# Designing a minibinder against a Methanosarcinales HIT family protein

The site on this HIT family protein from Methanosarcinales poses a problem of mixed chemistry. An exposed strand offers backbone hydrogen bonds, the loop before it is flanked by acidic residues, and a neighbouring helix combines hydrophobic and basic side chains. A binder has to cover the nonpolar surface while finding partners for the polar groups that lose contact with water.

Target sequence: MVWRGYTMESECIFCRIVDGEIPAVRVYEDGEHLAFLDTNPRSEGHVLAIPKEHIKTIDELGDEQTAKLFIVVKRIAEYLKQKMGVKGYNIVSNNGEIAGQVIPHVHIHIVPRYEGQRSSAGFELAFPVDAKAKRKVEESIEK

Starting binder, 66 residues: QKLSREERRELRERMLAEVREKLREARARGEKPEPITVPNEFGDPAYDVSEMDENGGLFFPPLKEQ

Here is the predicted structure of the unmutated complex.
């Protein structure tokens, strides 16, 4: 049974990775952040970047914590481009169960893309255009 | 018997602080730092760490063993 009240640090798999209880292939670590390879990768070098502090969603981070996390994400993306022939990357965060967040601990996906992959998964494949919403936007702009 | 979660975290942070110091010292002397092997207590491959960002973040080379 996985519930929102079931988010104690001792039960969180990402906190256990931070603590060294569960093995992971580490990519980056500083005093407040850890990044490691996703065990169900969407591409070679798919990384999860997390704060070490147990915080459920991005909107629960402080502003400075949010900024620091995204600077780390940027630096990891630069590193992957330099070291692995990455040609582009997606940065994705699912916040809340309805958005597909399975582990209630902030994690940012960095999904590398390589030559010959530009027609694979991207924003357009995951989020098709909502025609009704599109029409509302167009009507608001034009008139 | 077993170290607490806090004790394991503290030990790892001390080890990483030593790695940072060695890298900073080599750079201060104008030398290219030699990779420092960072062991993994859980059977993961050891990492050859030589890169650090300006805030002391360490990069572990991913996928290096294959």
């Amino acid at each position: 049974m996985v519930w929102r009240g079931y988010t104690m640090e001792s039960e969180c798999i990402f906190c256990r990775i931070v603590d060294g209880e569960i093995p992971a292939v580490r990519v980056y670590e500083d005093g407040e952040h850890l990044a490691f390879l996703d065990t169900n990768p969407r591409s070679e070098g798919h990384v999860l970047a997390i704060p070490k502090e147990h915080i459920k969603t991005i909107d629960e981070l402080g502003d400075e914590q949010t900024a620091k996390l995204f600077i780390v994400v940027k630096r990891i993306a630069e590193y992957l481009k330099q070291k692995m022939g990455v040609k582009g990357y997606n940065i994705v965060s699912n916040n809340g169960e309805i958005a597909g967040q399975v582990i209630p601990h902030v994690h940012i996906h960095i999904v590398p893309r390589y030559e010959g992959q530009r027609s694979s998964a991207g924003f357009e494949l995951a989020f098709p255009v909502d025609a009704k919403a599109k029409r509302k936007v167009e009507e608001s702009i034009e008139k | 018997q077993k170290l607490s979660r806090e004790e394991r975290r503290e030990l790892r942070e001390r080890m990483l602080a030593e790695v940072r110091e060695k890298l900073r010292e080599a750079r201060a002397r104008g030398e290219k730092p030699e990779p420092i092997t960072v062991p993994n207590e859980f059977g993961d491959p050891a990492y050859d760490v030589s890169e650090m960002d300006e805030n002391g973040g360490l990069f572990f080379p991913p996928l290096k063993e294959q």

All structures and effects on binding described here come from computational prediction, not from experiment.

In the starting model, binder helix 1 presents arginines to target D19, E21 and E29. Binder strand 3 pairs with target V27 and E29, while binder loop residues E51, D53 and E54 meet target K83 and R75. Each mutant is made from, and compared with, the reference, meaning the best design so far.

## R20Q/A46P

This pair leaves predicted binding about unchanged and is not kept. Binder R20, in helix 1, only grazes target E29, D30 and G31, and glutamine makes no lasting contact. Binder position 46, in strand 2, stays off the target as either alanine or proline. Binder F59 picks up a contact with target I76, with no evident net benefit.

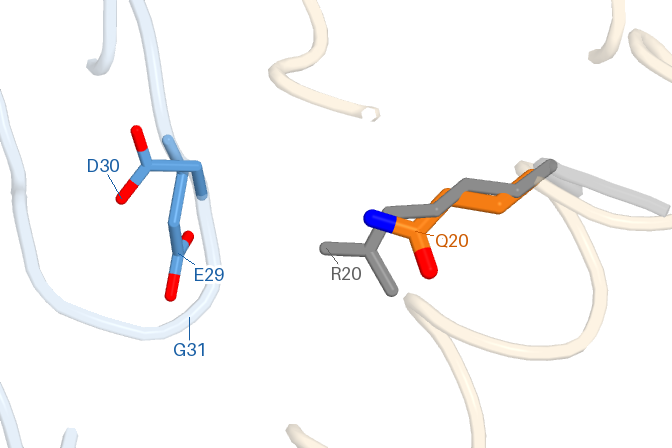
R20Q near target E29, D30 and G31, with the old side chain gray, the new one orange and target residues blue. The close-ups each come from a single predicted structure, whose polar contacts are dashed; only those that persist from model to model count as bonds in the text.

## R8F/L16Y

R8F/L16Y gives a predicted gain and becomes the reference. Both mutations lie in helix 1. Binder R8 forms a hydrogen bond to the target D19 backbone and a salt bridge with E21, whereas F8 rests against target D19, G20 and R26. Binder Y16 keeps the leucine's contact with target E29 and adds hydrogen bonds to R26 and E29.

A flat ring can approach the backbone closely at a glycine, and a tyrosine hydroxyl suits charged neighbours. Either could explain the gain, and this mutant does not separate them.

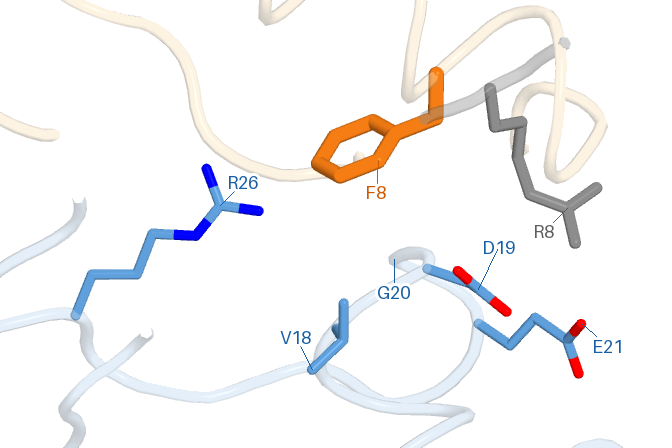
R8F beside target D19, G20, E21 and R26.

## F59E/F60Y

A large predicted loss follows from F59E/F60Y, which is discarded. In the reference, binder F59 lies against target Y28, R75, I76 and Y79. Its strand 3 neighbour F60 covers target R26 through E29 and pairs with the V27 backbone. The mutant cannot be placed reliably on the target, so its contacts are unknown. Putting a carboxylate into a largely nonpolar contact is a plausible cost, though the added hydroxyl at position 60 may also matter.

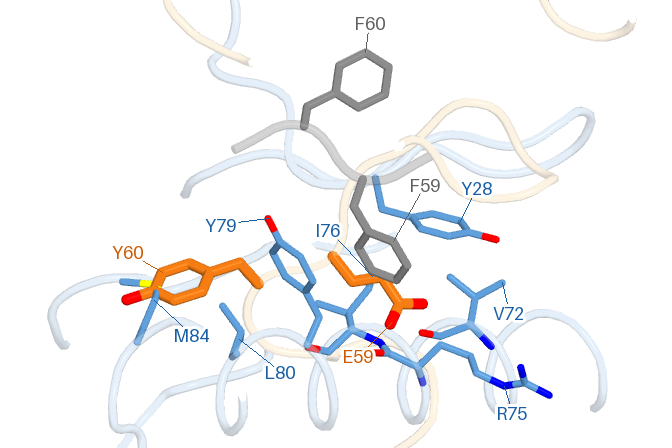
F59E/F60Y laid onto the reference pose, with target Y28, R75, I76 and Y79.

## E41Y

E41Y produces a predicted loss, so the glutamate stays. This binder loop residue touches target G20 and forms a salt bridge with R26. Tyrosine holds neither contact, and new contacts from binder F42 to target G20 and E21 do not make up the difference. The position appears better suited to a flexible acid than to a neutral ring.

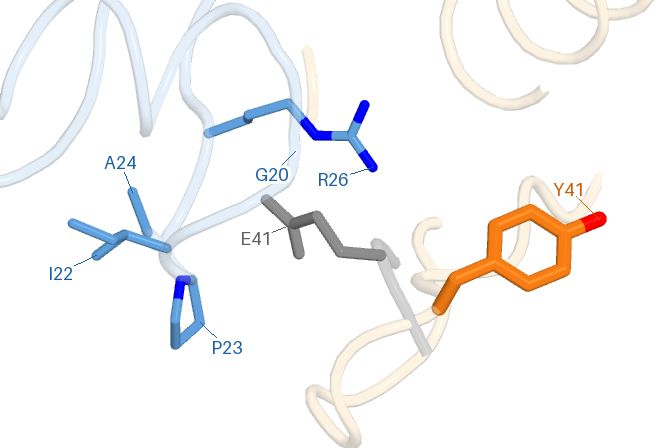
E41Y with target G20, P23, A24 and R26.

## E6A

The prediction for E6A is essentially neutral, and the reference stands. Neither glutamate nor alanine engages the target from this helix 1 position, and alanine is generally comfortable in a helix.

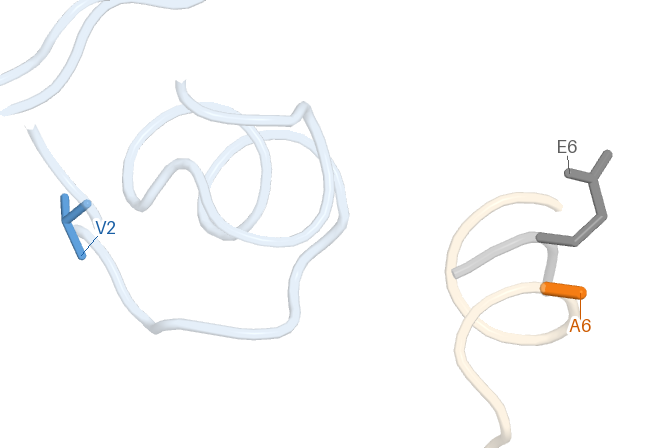
E6A, shown with target V2.

## Y47L/E51F

Together these mutations cause a large predicted loss and are dropped. Binder Y47, in strand 2, hydrogen-bonds to the backbone of target A24 and R26 and leans against R26. Binder E51 forms a salt bridge from its loop to target K83. The mutant has no dependable binding geometry. Leucine lacks the hydroxyl and phenylalanine lacks the charge, so either could be responsible.

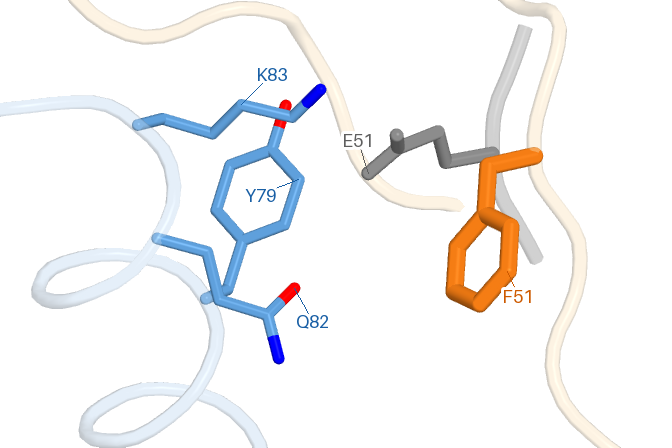
E51F near target Y79, Q82 and K83.

## E51T

E51T alone is enough for a large predicted loss, and it is not adopted. The model no longer settles on a placement for the binder. Threonine is short and neutral and cannot reproduce the salt bridge to target K83, which suggests that this charge pair is important. The preceding result could therefore arise from position 51 alone, leaving the contribution of binder Y47 unresolved.

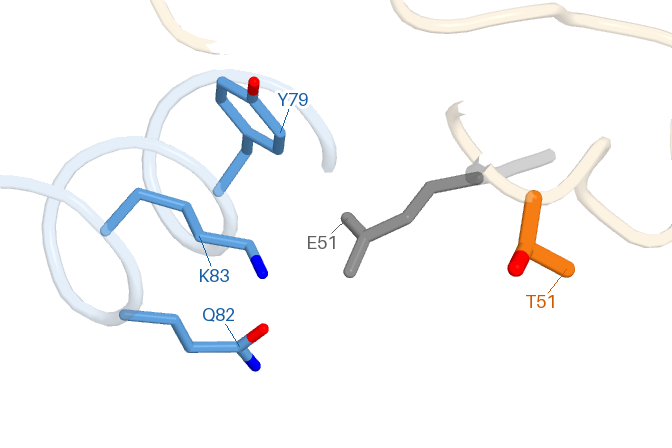
E51T near target Y79, Q82 and K83.

## F8I/R9K

The outcome for F8I/R9K is a predicted loss, and neither mutation is retained. Binder I8 gives up the ring's contacts with target D19, G20 and R26, while K9 fails to maintain the arginine's salt bridge to D19. Elsewhere, binder R12 loses a hydrogen bond to the target V18 backbone, and binder E51 gains contact with target Y79. Hydrophobicity and charge are both conserved, so side-chain shape or reach probably matters at one or both positions.

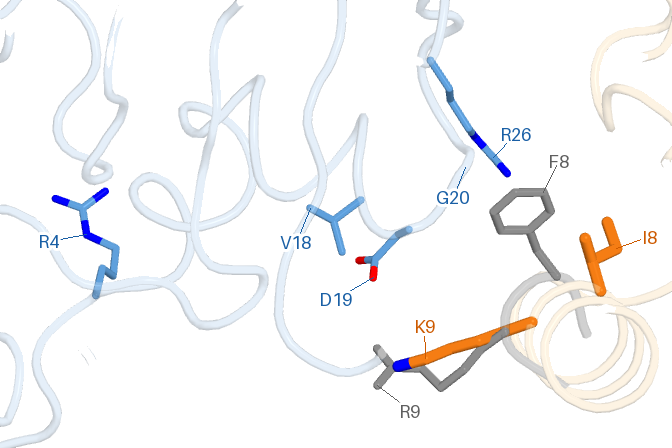
F8I/R9K with target V18, D19, G20 and R26.

## F60Q

With F60Q the predicted loss is large, so phenylalanine remains. Binder F60 lies along target R26, V27, Y28 and E29, but the glutamine mutant yields no trustworthy complex. Glutamine could in principle make the same backbone hydrogen bond to V27. The likelier deficit is the ring, whose broad surface may both support and shield the strand pairing.

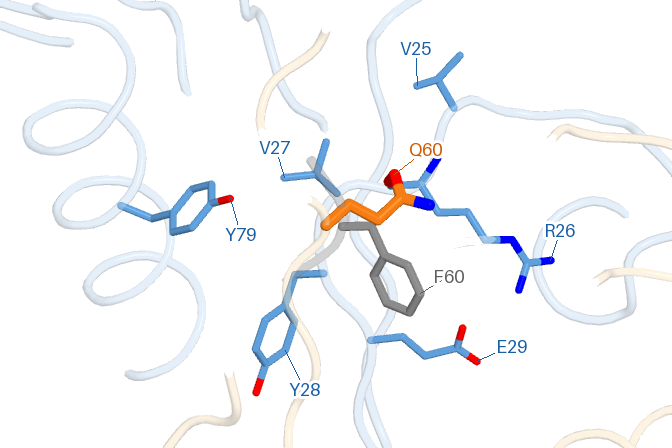
F60Q along target R26, V27, Y28 and E29.

## R9H/F59W

R9H/F59W is set aside after a large predicted loss. The reference has binder R9 paired with target D19 and binder F59 nestled among target Y28, R75, I76 and Y79. The mutant's position on the target is uncertain. Histidine is shorter than arginine and mostly neutral, and tryptophan may be too bulky, but their effects cannot be told apart.

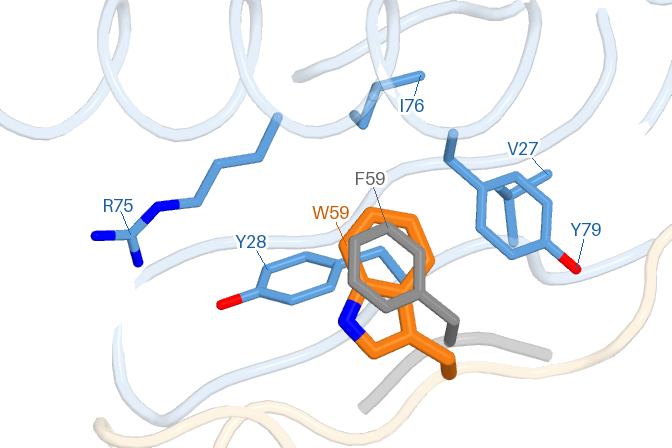
F59W among target Y28, R75, I76 and Y79.

## E6I/L58E

This combination also brings a large predicted loss and is not carried forward. Binder E6 has no persistent target partner, while L58, in strand 3, makes a backbone hydrogen bond with target E29. No reliable contacts can be read for the mutant. Since position 6 tolerates alanine, L58E is the stronger suspect, perhaps because it puts an acid beside target E29. An effect of I6 is not excluded.

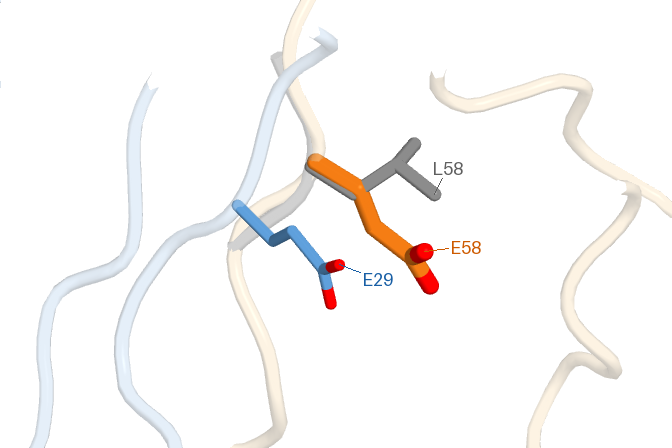
L58E beside target E29.

## E54P/L58V

For E54P/L58V the model predicts a large loss, leaving the reference in place. Binder loop residue E54 only brushes target R75, and L58 pairs with the target E29 backbone. The mutant finds no convincing bound arrangement. Proline could distort the loop leading into strand 3, or valine's branching could change the local packing, but the contacts do not decide between them.

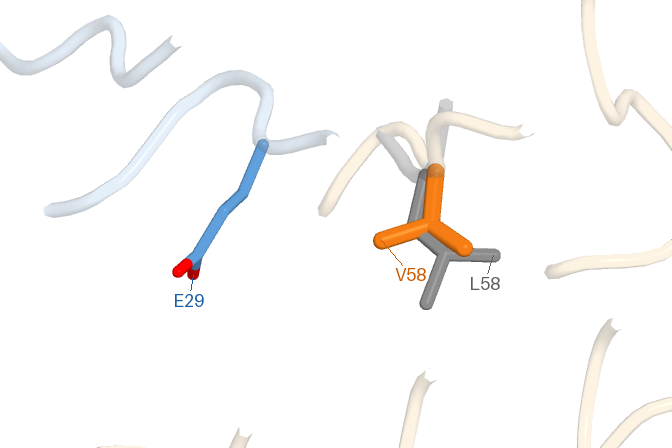
L58V beside target E29.

## K2E/E6K

Swapping these charges leads to a predicted loss, and the swap is rejected. Neither binder position 2, in the N-terminal loop, nor position 6 holds a target contact before or after. The hydrogen bond from binder Y16 to target R26 disappears, which points to an indirect effect whose cause the contacts do not reveal.

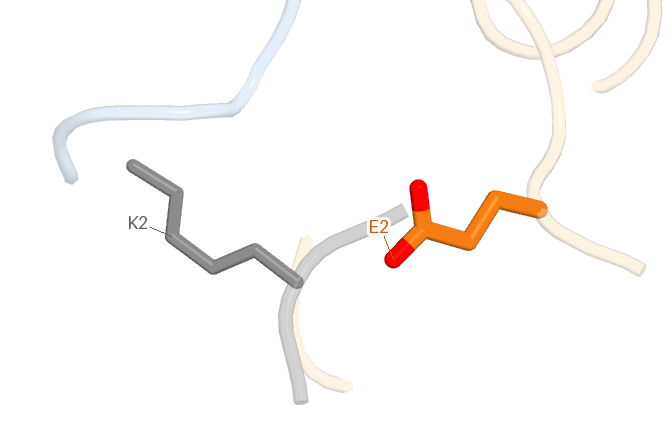
K2E, with the old binder laid onto the new pose and no target residue close enough to draw.

## F8R/E51A

F8R/E51A incurs a large predicted loss and is not kept. It removes both the binder ring that covers target D19, G20 and R26 and the acid that pairs with target K83, and the resulting complex is poorly defined. The starting design docks with arginine at position 8, whereas every mutant lacking E51 fares badly, so E51A is probably the larger factor.

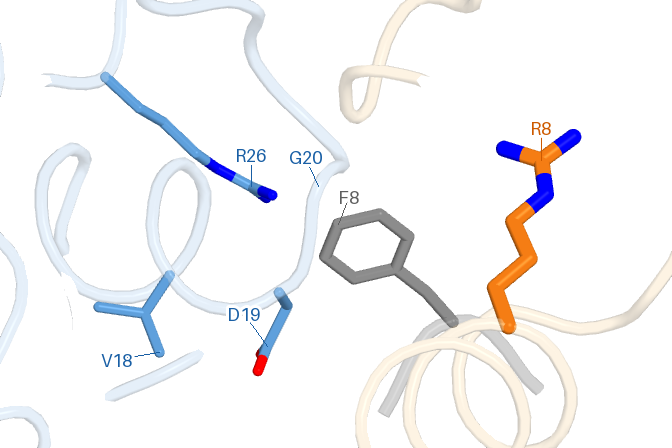
F8R laid onto the reference pose, with target V18, D19, G20 and R26.

## L23I

A predicted gain makes L23I the new reference. This helix 1 residue has no stable contact with the target as either isomer. Elsewhere, binder E51 comes against target Y79, and the salt bridge from binder R9 to target D19 is lost. Altered packing within the binder might shift how it sits, but the contacts do not clearly explain the gain.

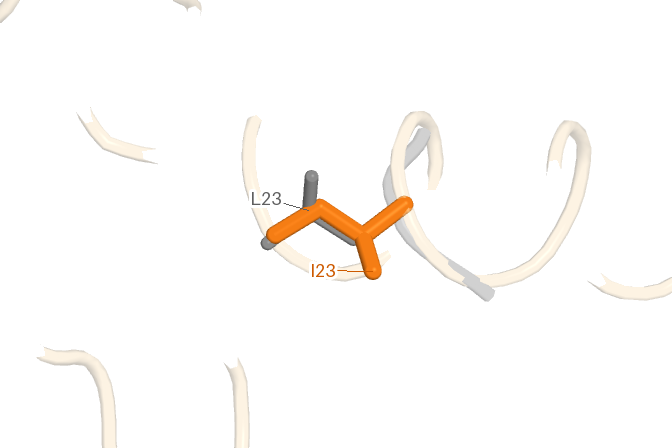
L23I, with no target residue close enough to draw.

## E41F

E41F results in a large predicted loss and is discarded. In the current reference, binder E41 lies against target P23. Phenylalanine fails to engage the target, although binder F42 gains contact with target G20. Tyrosine behaves similarly, so an aromatic ring seems unable to replace glutamate here. This reference shows no salt bridge from E41 to target R26, so breaking that bond cannot be the whole explanation.

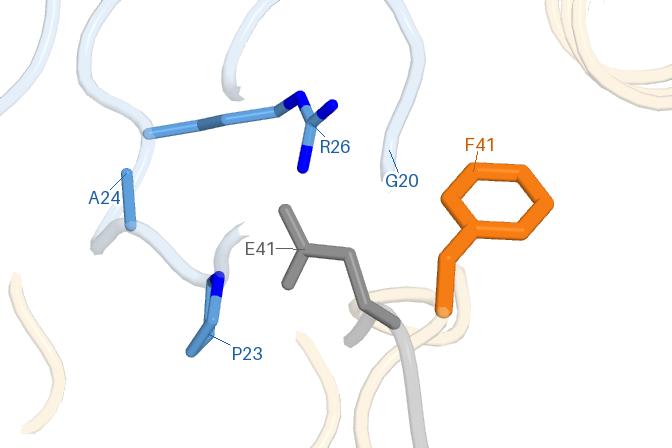
E41F with target G20, P23, A24 and R26.

## Y16L/P61V

Y16L/P61V delivers a large predicted gain and becomes the reference. Binder position 16 returns to leucine, keeping its contact with target E29 but giving up the hydrogen bonds to R26 and E29. Binder position 61, in strand 3, only skims target Y79 as either proline or valine.

Other contacts rearrange. Binder R9 regains its salt bridge with target D19, and binder Y47 gains a hydrogen bond to the target A24 backbone. Binder R12 settles against target R26 and releases the V18 backbone, while binder E51 leaves target Y79.

Valine favours strands and supplies the backbone NH that proline lacks, so it may steady strand 3, although neither mutation is tested alone. The hydrogen bonds of Y16 appear dispensable here, which hints that F8 contributes to the earlier R8F/L16Y gain.

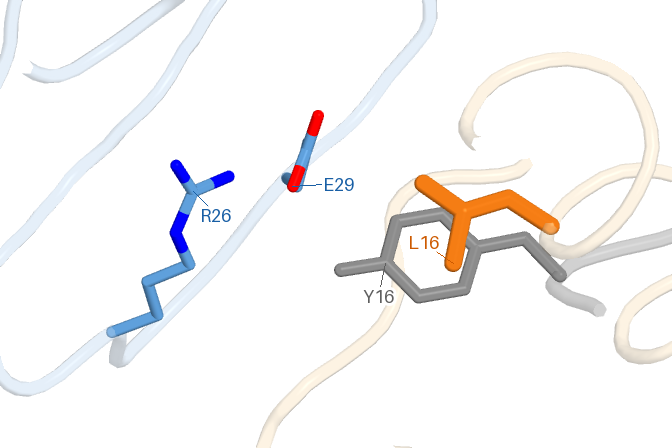
Y16L beside target R26 and E29.

## The final design: R8F/L23I/P61V

The best design overall carries R8F/L23I/P61V. It shows a large predicted gain over the start, and its interface is modelled with confidence.

Final sequence: QKLSREEFRELRERMLAEVREKIREARARGEKPEPITVPNEFGDPAYDVSEMDENGGLFFVPLKEQ

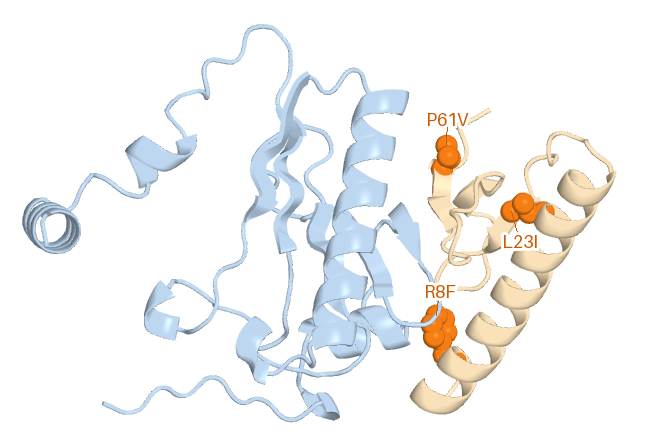
The whole final complex, with the target pale blue, the binder pale orange and the side chains that differ from the start as orange spheres.

## What this target wants from a binder

The predictions favour a strand that pairs with target V27 and E29 through binder F60 and L58, with phenylalanines covering the adjacent surface. F60 lies along the target strand, and F59 reaches target Y28, R75, I76 and Y79. The case for F60 rests on a single mutation, while those for L58, F59 and Y47, which hydrogen-bonds to the target loop backbone, rest on paired ones.

Around this core, the predictions favour glutamate at binder position 51, facing target K83, and at position 41, near target P23 and R26. In the final model, binder F8 covers target D19 and G20, binder R5, R9 and R12 pair with target D19, E21 and E29, and binder D53 and E54 pair with target R75. R5, R12 and D53 are never varied, so their importance is inferred from contacts alone. Binder I23 and the L16/V61 combination are also favoured, though I23 and V61 make little or no direct contact.

The predictions argue against aromatic residues at binder position 41, removing the acid at 51, and putting polar or charged side chains at 58 to 60. Even conservative exchanges deserve caution at the interface, as the predicted loss for F8I/R9K shows.